User: The target is a thermonuclease family protein from the Bacillus subtilis group, possibly a single domain: MNKYQFAVTYIVDGDTVEGDLICQDLGIVFPKQRLRFMWCNTPERGQEGYQEAKDFTDSYLSEKTVTLGVYKKDAFGRWLTDVYISEDETLNQLLLKEGLAVPFKD

The starting binder is a nanobody, numbered sequentially along its chain: EVQLVESGGGLVQPGGSLRLSCTASGMTFDDNLMGWYRQAPGNQRELAATISDTGATTYADSVKGRFTISRDKNTVYLQMNSLKPEDTAVYYCHLQELDDDGRFSGYWGQGTQVTVSS

Predicted structure:
Amino acid sequence: MNKYQFAVTYIVDGDTVEGDLICQDLGIVFPKQRLRFMWCNTPERGQEGYQEAKDFTDSYLSEKTVTLGVYKKDAFGRWLTDVYISEDETLNQLLLKEGLAVPFKD
Amino acid sequence: EVQLVESGGGLVQPGGSLRLSCTASGMTFDDNLMGWYRQAPGNQRELAATISDTGATTYADSVKGRFTISRDKNTVYLQMNSLKPEDTAVYYCHLQELDDDGRFSGYWGQGTQVTVSS
Repeated sequence: MNKYQFAVTYIVDGDTVEGDLICQDLGIVFPKQRLRFMWCNTPERGQEGYQEAKDFTDSYLSEKTVTLGVYKKDAFGRWLTDVYISEDETLNQLLLKEGLAVPFKD
Repeated sequence: EVQLVESGGGLVQPGGSLRLSCTASGMTFDDNLMGWYRQAPGNQRELAATISDTGATTYADSVKGRFTISRDKNTVYLQMNSLKPEDTAVYYCHLQELDDDGRFSGYWGQGTQVTVSS
């Protein structure tokens, strides 16, 4: 897992955001990258709780630069990521704790 | 097939301690999240604590400072100190894995009863 900086520009929904992926080691910025948060699944548009989860993520991430742990791209071209809110805490696990997202199940 | 086996539940007096453990057999992937959820009678299942393969943790507000989650590869532990009657619940182990194709799978244990009563 590689760590990167990310300048958030748009909140898509509770578990998905868009922004600029910053690779400081190479001095490169990858604009308009989509992130999909690890471990958590927030409600889709039209489902109960959609706006609540989106607003929660917005309150943490809007117009901020944050640290990511990047795993891989999914089949939709989004980066699967941990979104760090402190050294040992992630927004994706916080969404689970707050009951705003559910864990994946088989 | 992935299987989760919990142990360590039981009856304890208020102020006591218990240590839960859960071993996952059949795990395939290094990228994973393990944790404990709990369900009291008549309530929805709620997160108690989680820990990722990188060591990132979260705790429910009601248990923070009293419970400590830790792990050793396929085994997750929940040290529960200063137990209260409100902690009485069935505790379920949960595992999520991320496969090579970027897909998530999740698995639940059968649960272990924790009862805090005088």

What is the site like?

Advisor: It includes the target's Met38, Trp39 and Pro103 to Asp106 in loops, Tyr71 to Asp74 and Asp82 in strands, and Gln93, Leu96 and Lys97 in a helix. Structures and binding effects here are model predictions, so experiments might show something different.

User: I'll name changes in the binder, comparing each mutant with the best design so far, the reference. True or false: isoleucine in place of His94, with tryptophan in place of Gln96, strengthens binding.

Advisor: False; predicted binding gets much weaker, and no reliable pose emerges. In the reference, these CDR3 residues both hydrogen-bond to the target's backbone: His94 at Phe104, Gln96 at Trp39 and Phe104. Losing those bonds is a plausible cause, though the changes can't be separated.

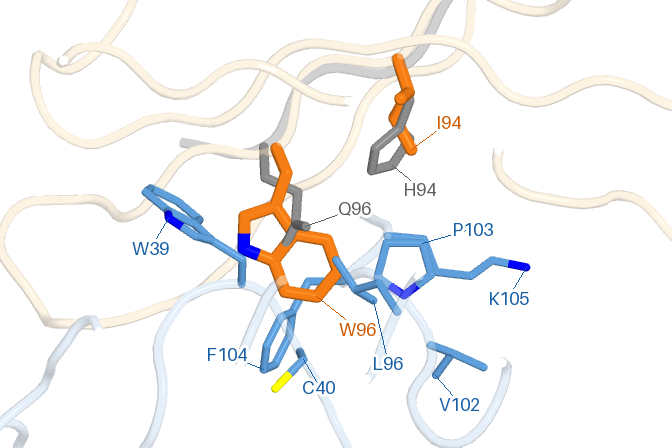
Isoleucine 94 and tryptophan 96 laid onto the reference pose near the target's Trp39, Pro103 and Phe104, with old side chains gray, new ones orange and target residues blue. The close-ups each come from a single predicted structure, whose polar contacts are dashed; the discussion ignores those that don't recur across predictions.

User: Does a mutant with tryptophan in place of Gln96 and tyrosine in place of Leu98 hold on more tightly?

Advisor: Seemingly not; its predicted grip loosens greatly, leaving its position uncertain. Leu98 normally nestles against the target's Met38, Trp39, Tyr71, Lys72 and Leu80. Two large rings may crowd this area, or losing Gln96 may be enough.

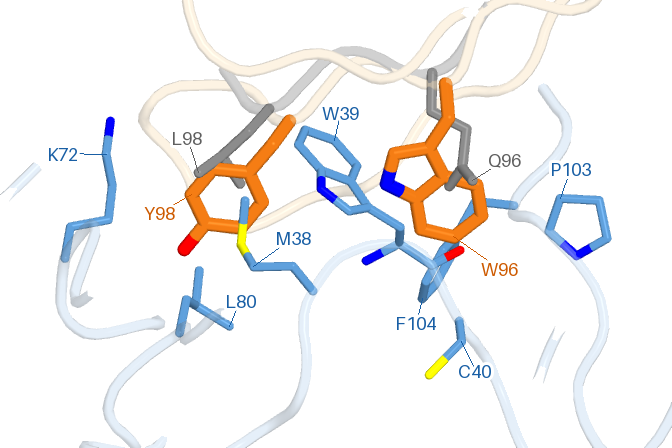
Tryptophan 96 and tyrosine 98 laid onto the reference pose by the target's Met38, Trp39 and Phe104.

User: Can a mutant with glycine in place of Leu33 and serine in place of Thr54 out-bind the reference?

Advisor: No, it is predicted to fall far short, with no dependable pose. Leu33 in CDR1 lies against the target's Trp39 and Gln93, while Thr54 in CDR2 meets its Met1. Both changes remove carbon, probably costing packing.

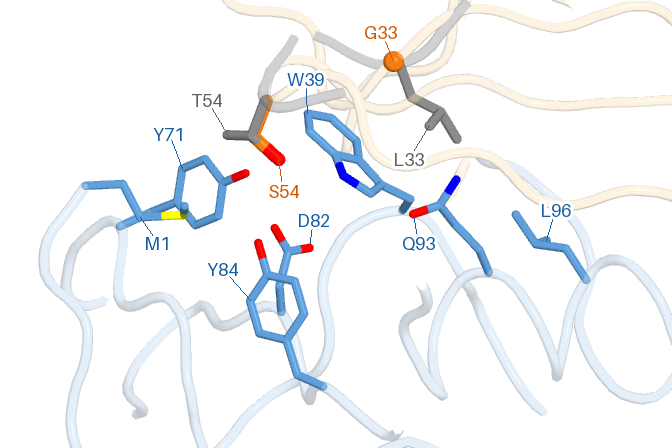
Glycine 33 and serine 54 laid onto the reference pose near the target's Met1, Trp39 and Gln93.

User: Tell me whether arginine in place of Ser52 improves affinity.

Advisor: No, predicted affinity drops. This CDR2 serine only grazes the target. Arginine reaches the target's Trp39, hydrogen-bonds to its Tyr71 and forms a salt bridge with its Asp82. But although binder Thr58 gains a bond to target Gln93, binder Leu33 and Ala56 lose hold of that residue, and Thr54 leaves target Met1. The long side chain seems to displace its neighbors.

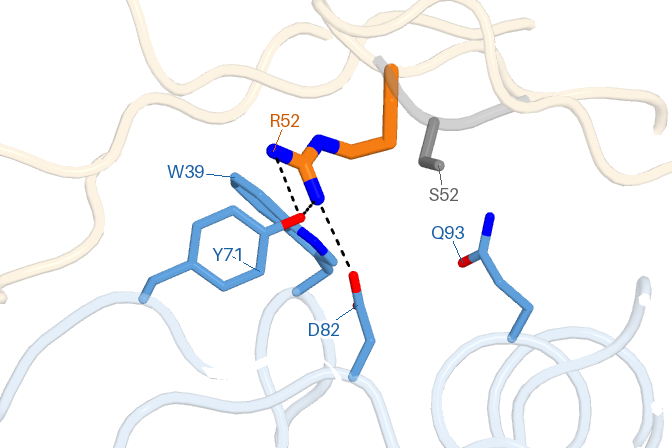
Arginine 52 with the target's Trp39, Tyr71, Asp82 and Gln93.

User: True or false: methionine in place of Gln96 strengthens binding.

Advisor: False; computed binding gets weaker. The nanobody docks differently, with the methionine against the target's Phe30 and Trp79. Methionine is similar to glutamine in size but lacks its amide, suggesting that Gln96's hydrogen bonds help fix the original pose.

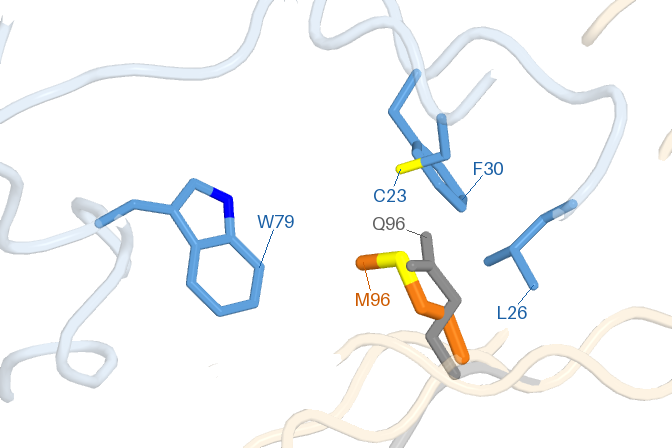
Methionine 96 near the target's Phe30 and Trp79, with the old binder laid onto the new pose.

User: Does a mutant with serine in place of Asn32 and methionine in place of Gln96 hold on more tightly?

Advisor: Seemingly not; the modelled grip is far looser, and no clear pose remains. Asn32 in CDR1 only brushes the target's Trp39, so its contacts explain little. Serine evidently doesn't make up for the missing glutamine.

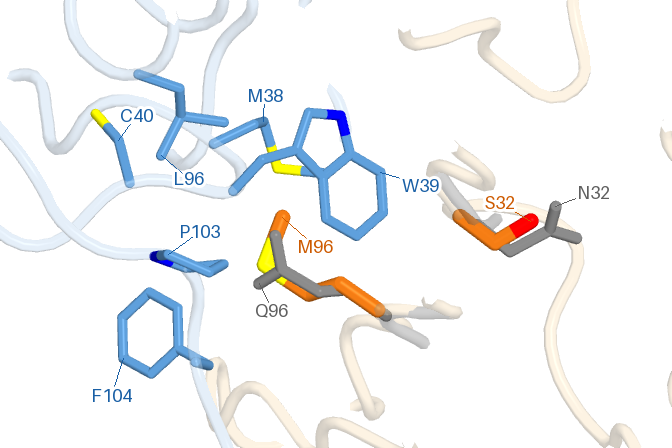
Serine 32 and methionine 96 laid onto the reference pose near the target's Trp39, Pro103 and Phe104.

User: Can a mutant with tyrosine in place of Ser52 and asparagine in place of Glu97 out-bind the reference?

Advisor: No, it falls well short in the prediction. Tyrosine presses against the target's Trp39 and Gln93 and hydrogen-bonds to its Asp82, yet binder Leu33, Thr54 and Ala56 lose the same contacts as with arginine. Bulk at 52 again looks disruptive. CDR3 position 97 stays peripheral, though its change may contribute.

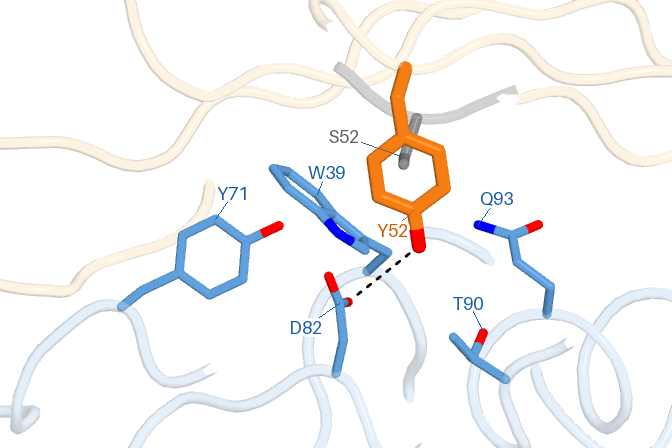
Tyrosine 52 with the target's Trp39, Asp82 and Gln93.

User: Tell me whether valine in place of the binder's Phe104 improves affinity.

Advisor: Yes, predicted affinity improves, and this mutant becomes the reference. The CDR3 phenylalanine touches the target's Met38, Trp39, Leu80 and Phe104; valine keeps only Trp39 and Phe104. Binder Asp100 gains a backbone hydrogen bond to target Lys72, while binder Tyr37, His94 and Leu98 each give up a contact. The smaller hydrophobic group may let the loop settle better, but the contacts don't establish that.

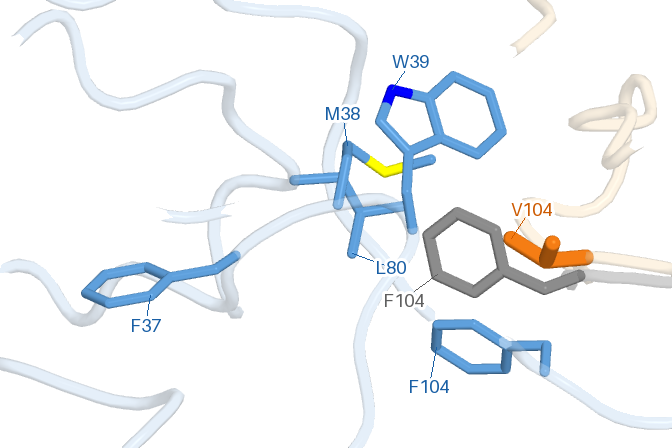
Valine 104 with the target's Met38, Trp39, Leu80 and Phe104.

User: True or false: serine in place of Leu33 strengthens binding.

Advisor: False; predicted binding gets much weaker, without a trustworthy pose. This single change shows that position 33 matters on its own. A short, polar serine presumably can't cover the target's Trp39 ring and reach its Gln93 as leucine does.

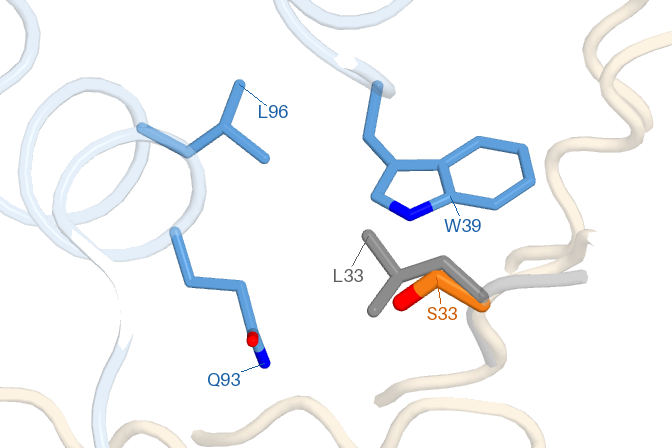
Serine 33 laid onto the reference pose by the target's Trp39, Gln93 and Leu96.

User: Does a mutant with isoleucine in place of Thr57 and histidine in place of Gly106 hold on more tightly?

Advisor: Seemingly not; its computed grip loosens sharply. Position 57 in CDR2 keeps its backbone-to-backbone hydrogen bond with the target's Asp88. Histidine in CDR3, like the glycine, only skims the target around Phe104 and Lys105, and binder Thr58 gains contact with target Lys97. None of this explains the drop.

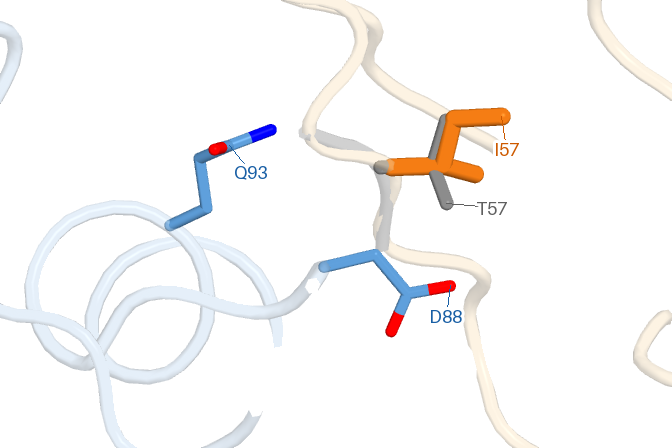
Isoleucine 57 with the target's Asp88 and Gln93.

User: Can a mutant with isoleucine in place of both Val104 and Ser105 out-bind the reference?

Advisor: No, it is predicted to fall short. Isoleucine 104 adds contact with the target's Met38, and isoleucine 105 settles against its Asp106. Binder Tyr37, His94 and Gly106 also regain contacts with the target's terminal loop. The added contacts don't account for the loss, though it fits a possible preference for a compact residue at 104.

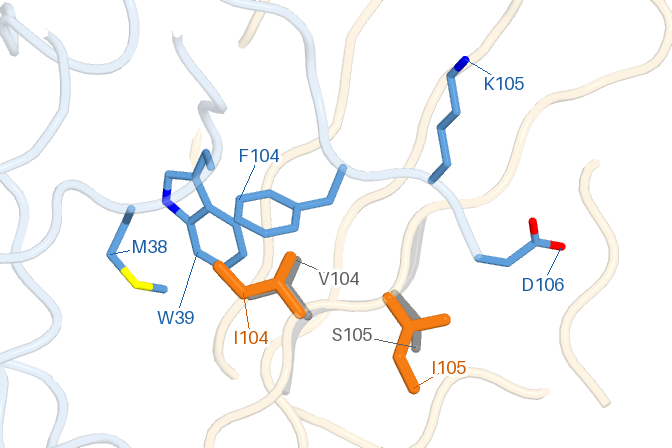
Isoleucines 104 and 105 with the target's Met38, Trp39, Phe104 and Asp106.

User: Tell me whether isoleucine in place of Gln96 improves affinity.

Advisor: No, predicted affinity drops steeply, and the nanobody has no convincing placement. Like methionine and tryptophan, isoleucine can't reproduce the amide's bonds to the target backbone at Trp39 and Phe104. Covering polar backbone groups without giving them a partner is generally costly.

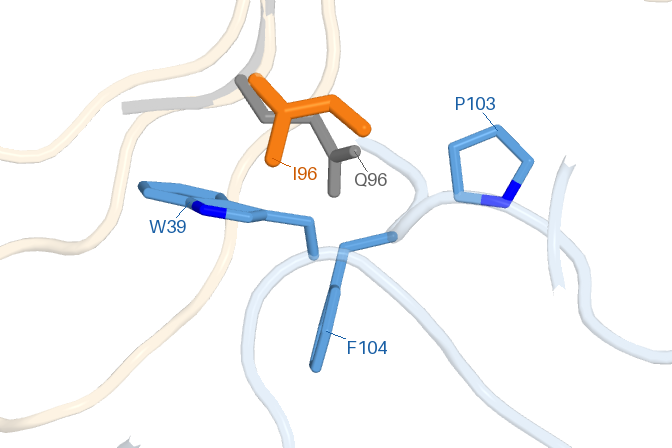
Isoleucine 96 laid onto the reference pose by the target's Trp39, Pro103 and Phe104.

User: True or false: proline in place of Leu33 strengthens binding.

Advisor: False; modelled binding gets far weaker, with the pose unresolved. Proline is nonpolar, but it is short and constrains the backbone. Like glycine and serine, it probably lacks leucine's reach toward the target's Trp39 and Gln93.

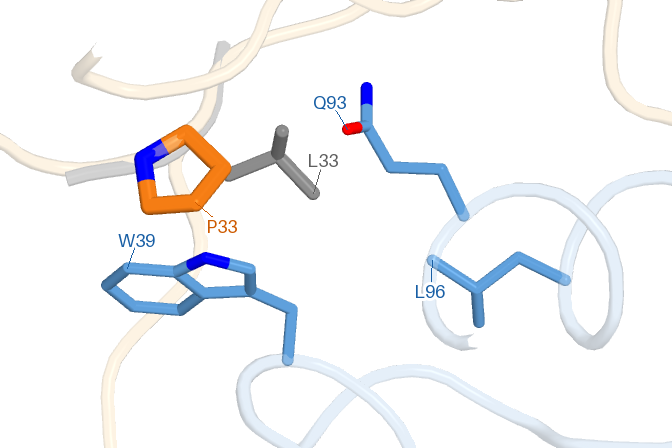
Proline 33 laid onto the reference pose near the target's Trp39, Gln93 and Leu96.

User: Does a mutant with glutamate in place of Leu98 and serine in place of Asp101 hold on more tightly?

Advisor: Seemingly not; its predicted grip loosens a great deal. Glutamate forms a salt bridge with the target's Lys72 and still meets its Met38, but loses leucine's packing on Trp39 and Tyr71. Position 101 in CDR3 hardly touches that lysine either way. The charge pair probably can't repay the lost hydrophobic contact, although the serine may share responsibility.

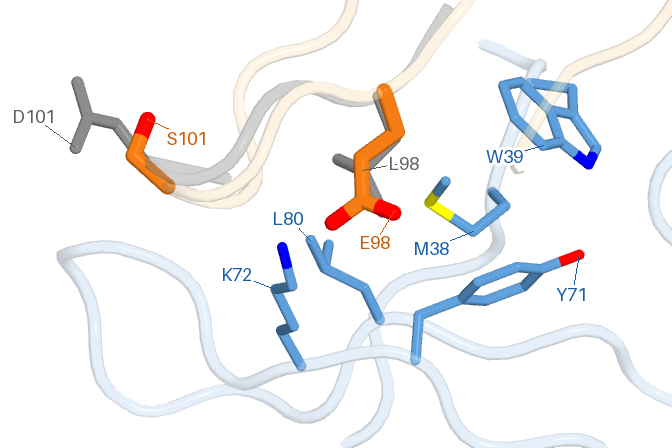
Glutamate 98 and serine 101 with the target's Met38, Trp39, Tyr71 and Lys72.

User: Can a mutant with leucine in place of Asp31 and serine in place of Ala56 out-bind the reference?

Advisor: No, it is expected to fall far short. Leucine in CDR1 rests on the target's Tyr71, just as aspartate does. In CDR2, position 56 loses its backbone hydrogen bond to target Gln93, and Thr57 loses its bond to target Asp88. That loosening may outweigh gains at binder Tyr37, Thr58 and His94, but neither change is tested alone.

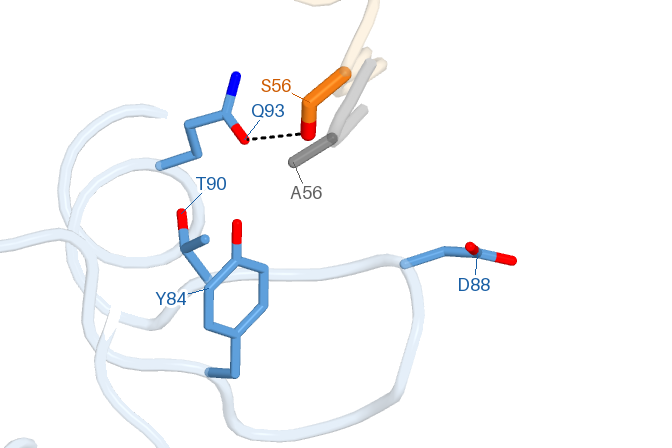
Serine 56 with the target's Tyr84, Asp88, Thr90 and Gln93.

User: Tell me whether glycine in place of Thr57, with phenylalanine in place of Gly106, improves affinity.

Advisor: No, computed affinity drops heavily, and no credible pose is found. Glycine could slacken the backbone that bonds to the target's Asp88, while phenylalanine could crowd its Phe104 to Asp106 stretch. Both mutants with a ring at binder position 106 also alter 57, so the cause stays open.

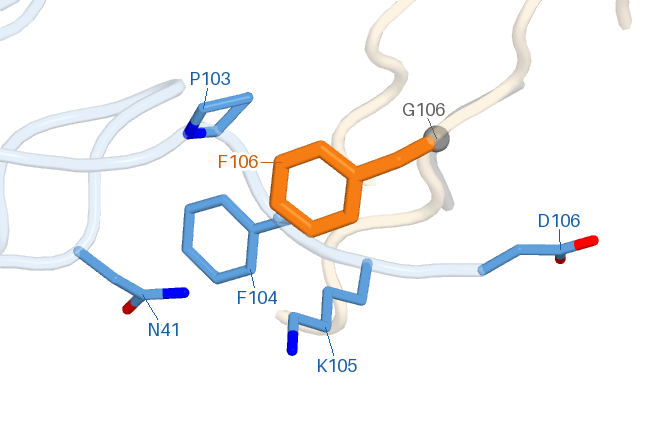
Phenylalanine 106 laid onto the reference pose beside the target's Pro103 to Asp106.

User: True or false: serine in place of Asp53, with alanine in place of Gly102, strengthens binding.

Advisor: True, predicted binding improves, and the reference now carries both changes along with Val104. Where the CDR3 glycine makes only glancing contact, alanine sits against the target's Lys72 and Asp74. In CDR2, Asp53 brushes the target's Trp39 and Tyr71, whereas serine makes no lasting contact. Binder Asp100 loses its bond to target Lys72. The added methyl, the removed charge or both could be helping.

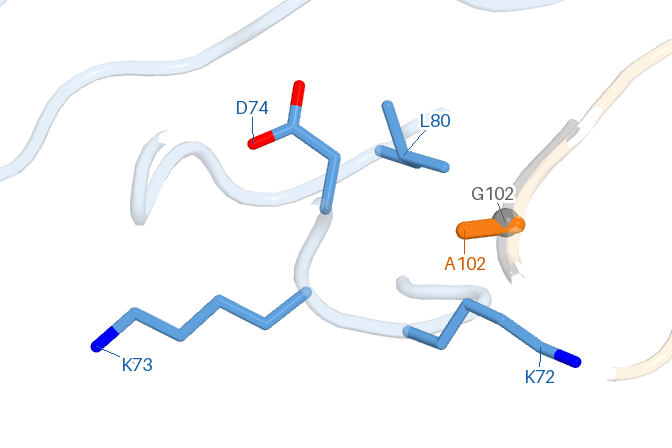
Alanine 102 with the target's Lys72, Asp74 and Leu80.

User: Does a mutant with proline in place of Ala56 and lysine in place of Tyr59 hold on more tightly?

Advisor: Seemingly yes; its predicted grip tightens, making it the new reference. Proline keeps the backbone hydrogen bond to the target's Gln93 and adds packing against its Tyr84, Asp88 and Thr90. Binder Thr54 switches its hydrogen bond from target Tyr84 to Asp82. Position 59, also in CDR2, stays at the fringe of target Lys97. Proline's snug, rigid ring is a plausible explanation, but the lysine's share is unknown.

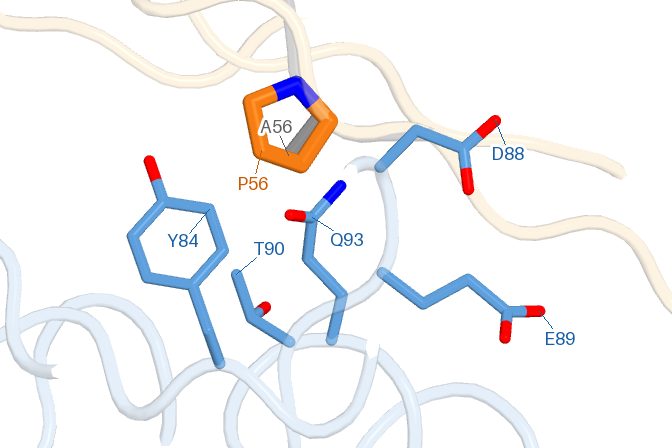
Proline 56 with the target's Tyr84, Asp88, Thr90 and Gln93.

User: Can a mutant with tyrosine in place of Asp31 out-bind the reference?

Advisor: No, it roughly ties in the prediction, so Asp31 stays. Tyrosine keeps the contact with the target's Tyr71 and reaches its Met1, and binder Asp100 recovers its bond to target Lys72. This position seems to tolerate a ring without profiting from it.

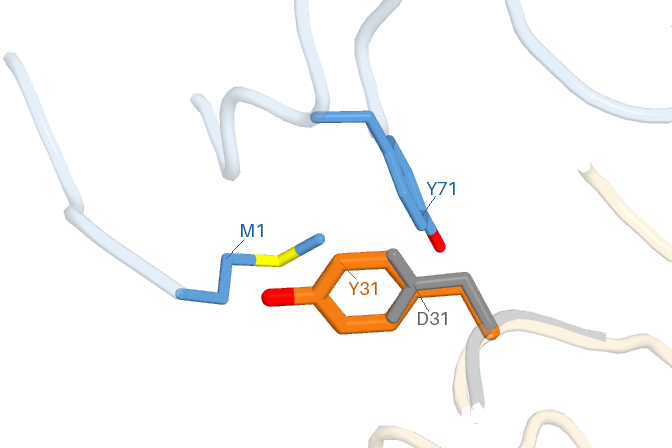
Tyrosine 31 with the target's Met1 and Tyr71.

User: Which design comes out best overall?

Advisor: The one carrying Ser53, Pro56, Lys59, Ala102 and Val104: EVQLVESGGGLVQPGGSLRLSCTASGMTFDDNLMGWYRQAPGNQRELAATISSTGPTTKADSVKGRFTISRDKNTVYLQMNSLKPEDTAVYYCHLQELDDDARVSGYWGQGTQVTVSS

It is predicted to bind far better than the starting nanobody, with a confidently modelled interface.

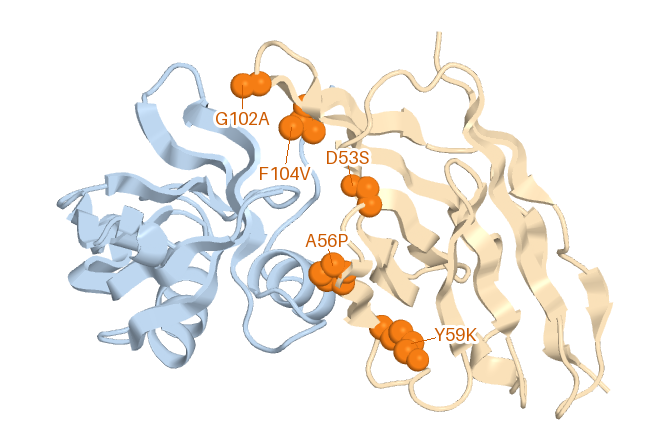
The final complex, with the target pale blue, the binder pale orange and side chains that differ from the start as orange spheres.

User: What does this target want from a binder?

Advisor: The predictions favor hydrophobic cover around the target's Trp39, supplied by binder Leu33, Leu98 and a compact Val104. They also favor glutamine at binder position 96, whose amide bonds to the target backbone at Trp39 and Phe104. Leu33 and Gln96 have the clearest support, since single replacements at either weaken predicted binding.

In CDR2, they favor a small residue at 52 and intact backbone bonds from positions 56 and 57 to the target's Gln93 and Asp88, with Thr50 also bonding to Gln93. In the framework, Leu47 lies against the target's Leu96 and Lys97, and Asp61 pairs with that lysine, though neither is varied here. Small nonpolar additions, Pro56 and Ala102, appear to suit the edges, but each arrives with a second change.

The predictions argue against shortening Leu33, replacing Gln96 with a hydrophobic residue or enlarging Ser52. Paired changes also cast doubt on charge or a ring at 98, and on altering 57 and 106 together. Above all, they give little reward for a new salt bridge or extra contact that disturbs the packing and backbone bonds already in place.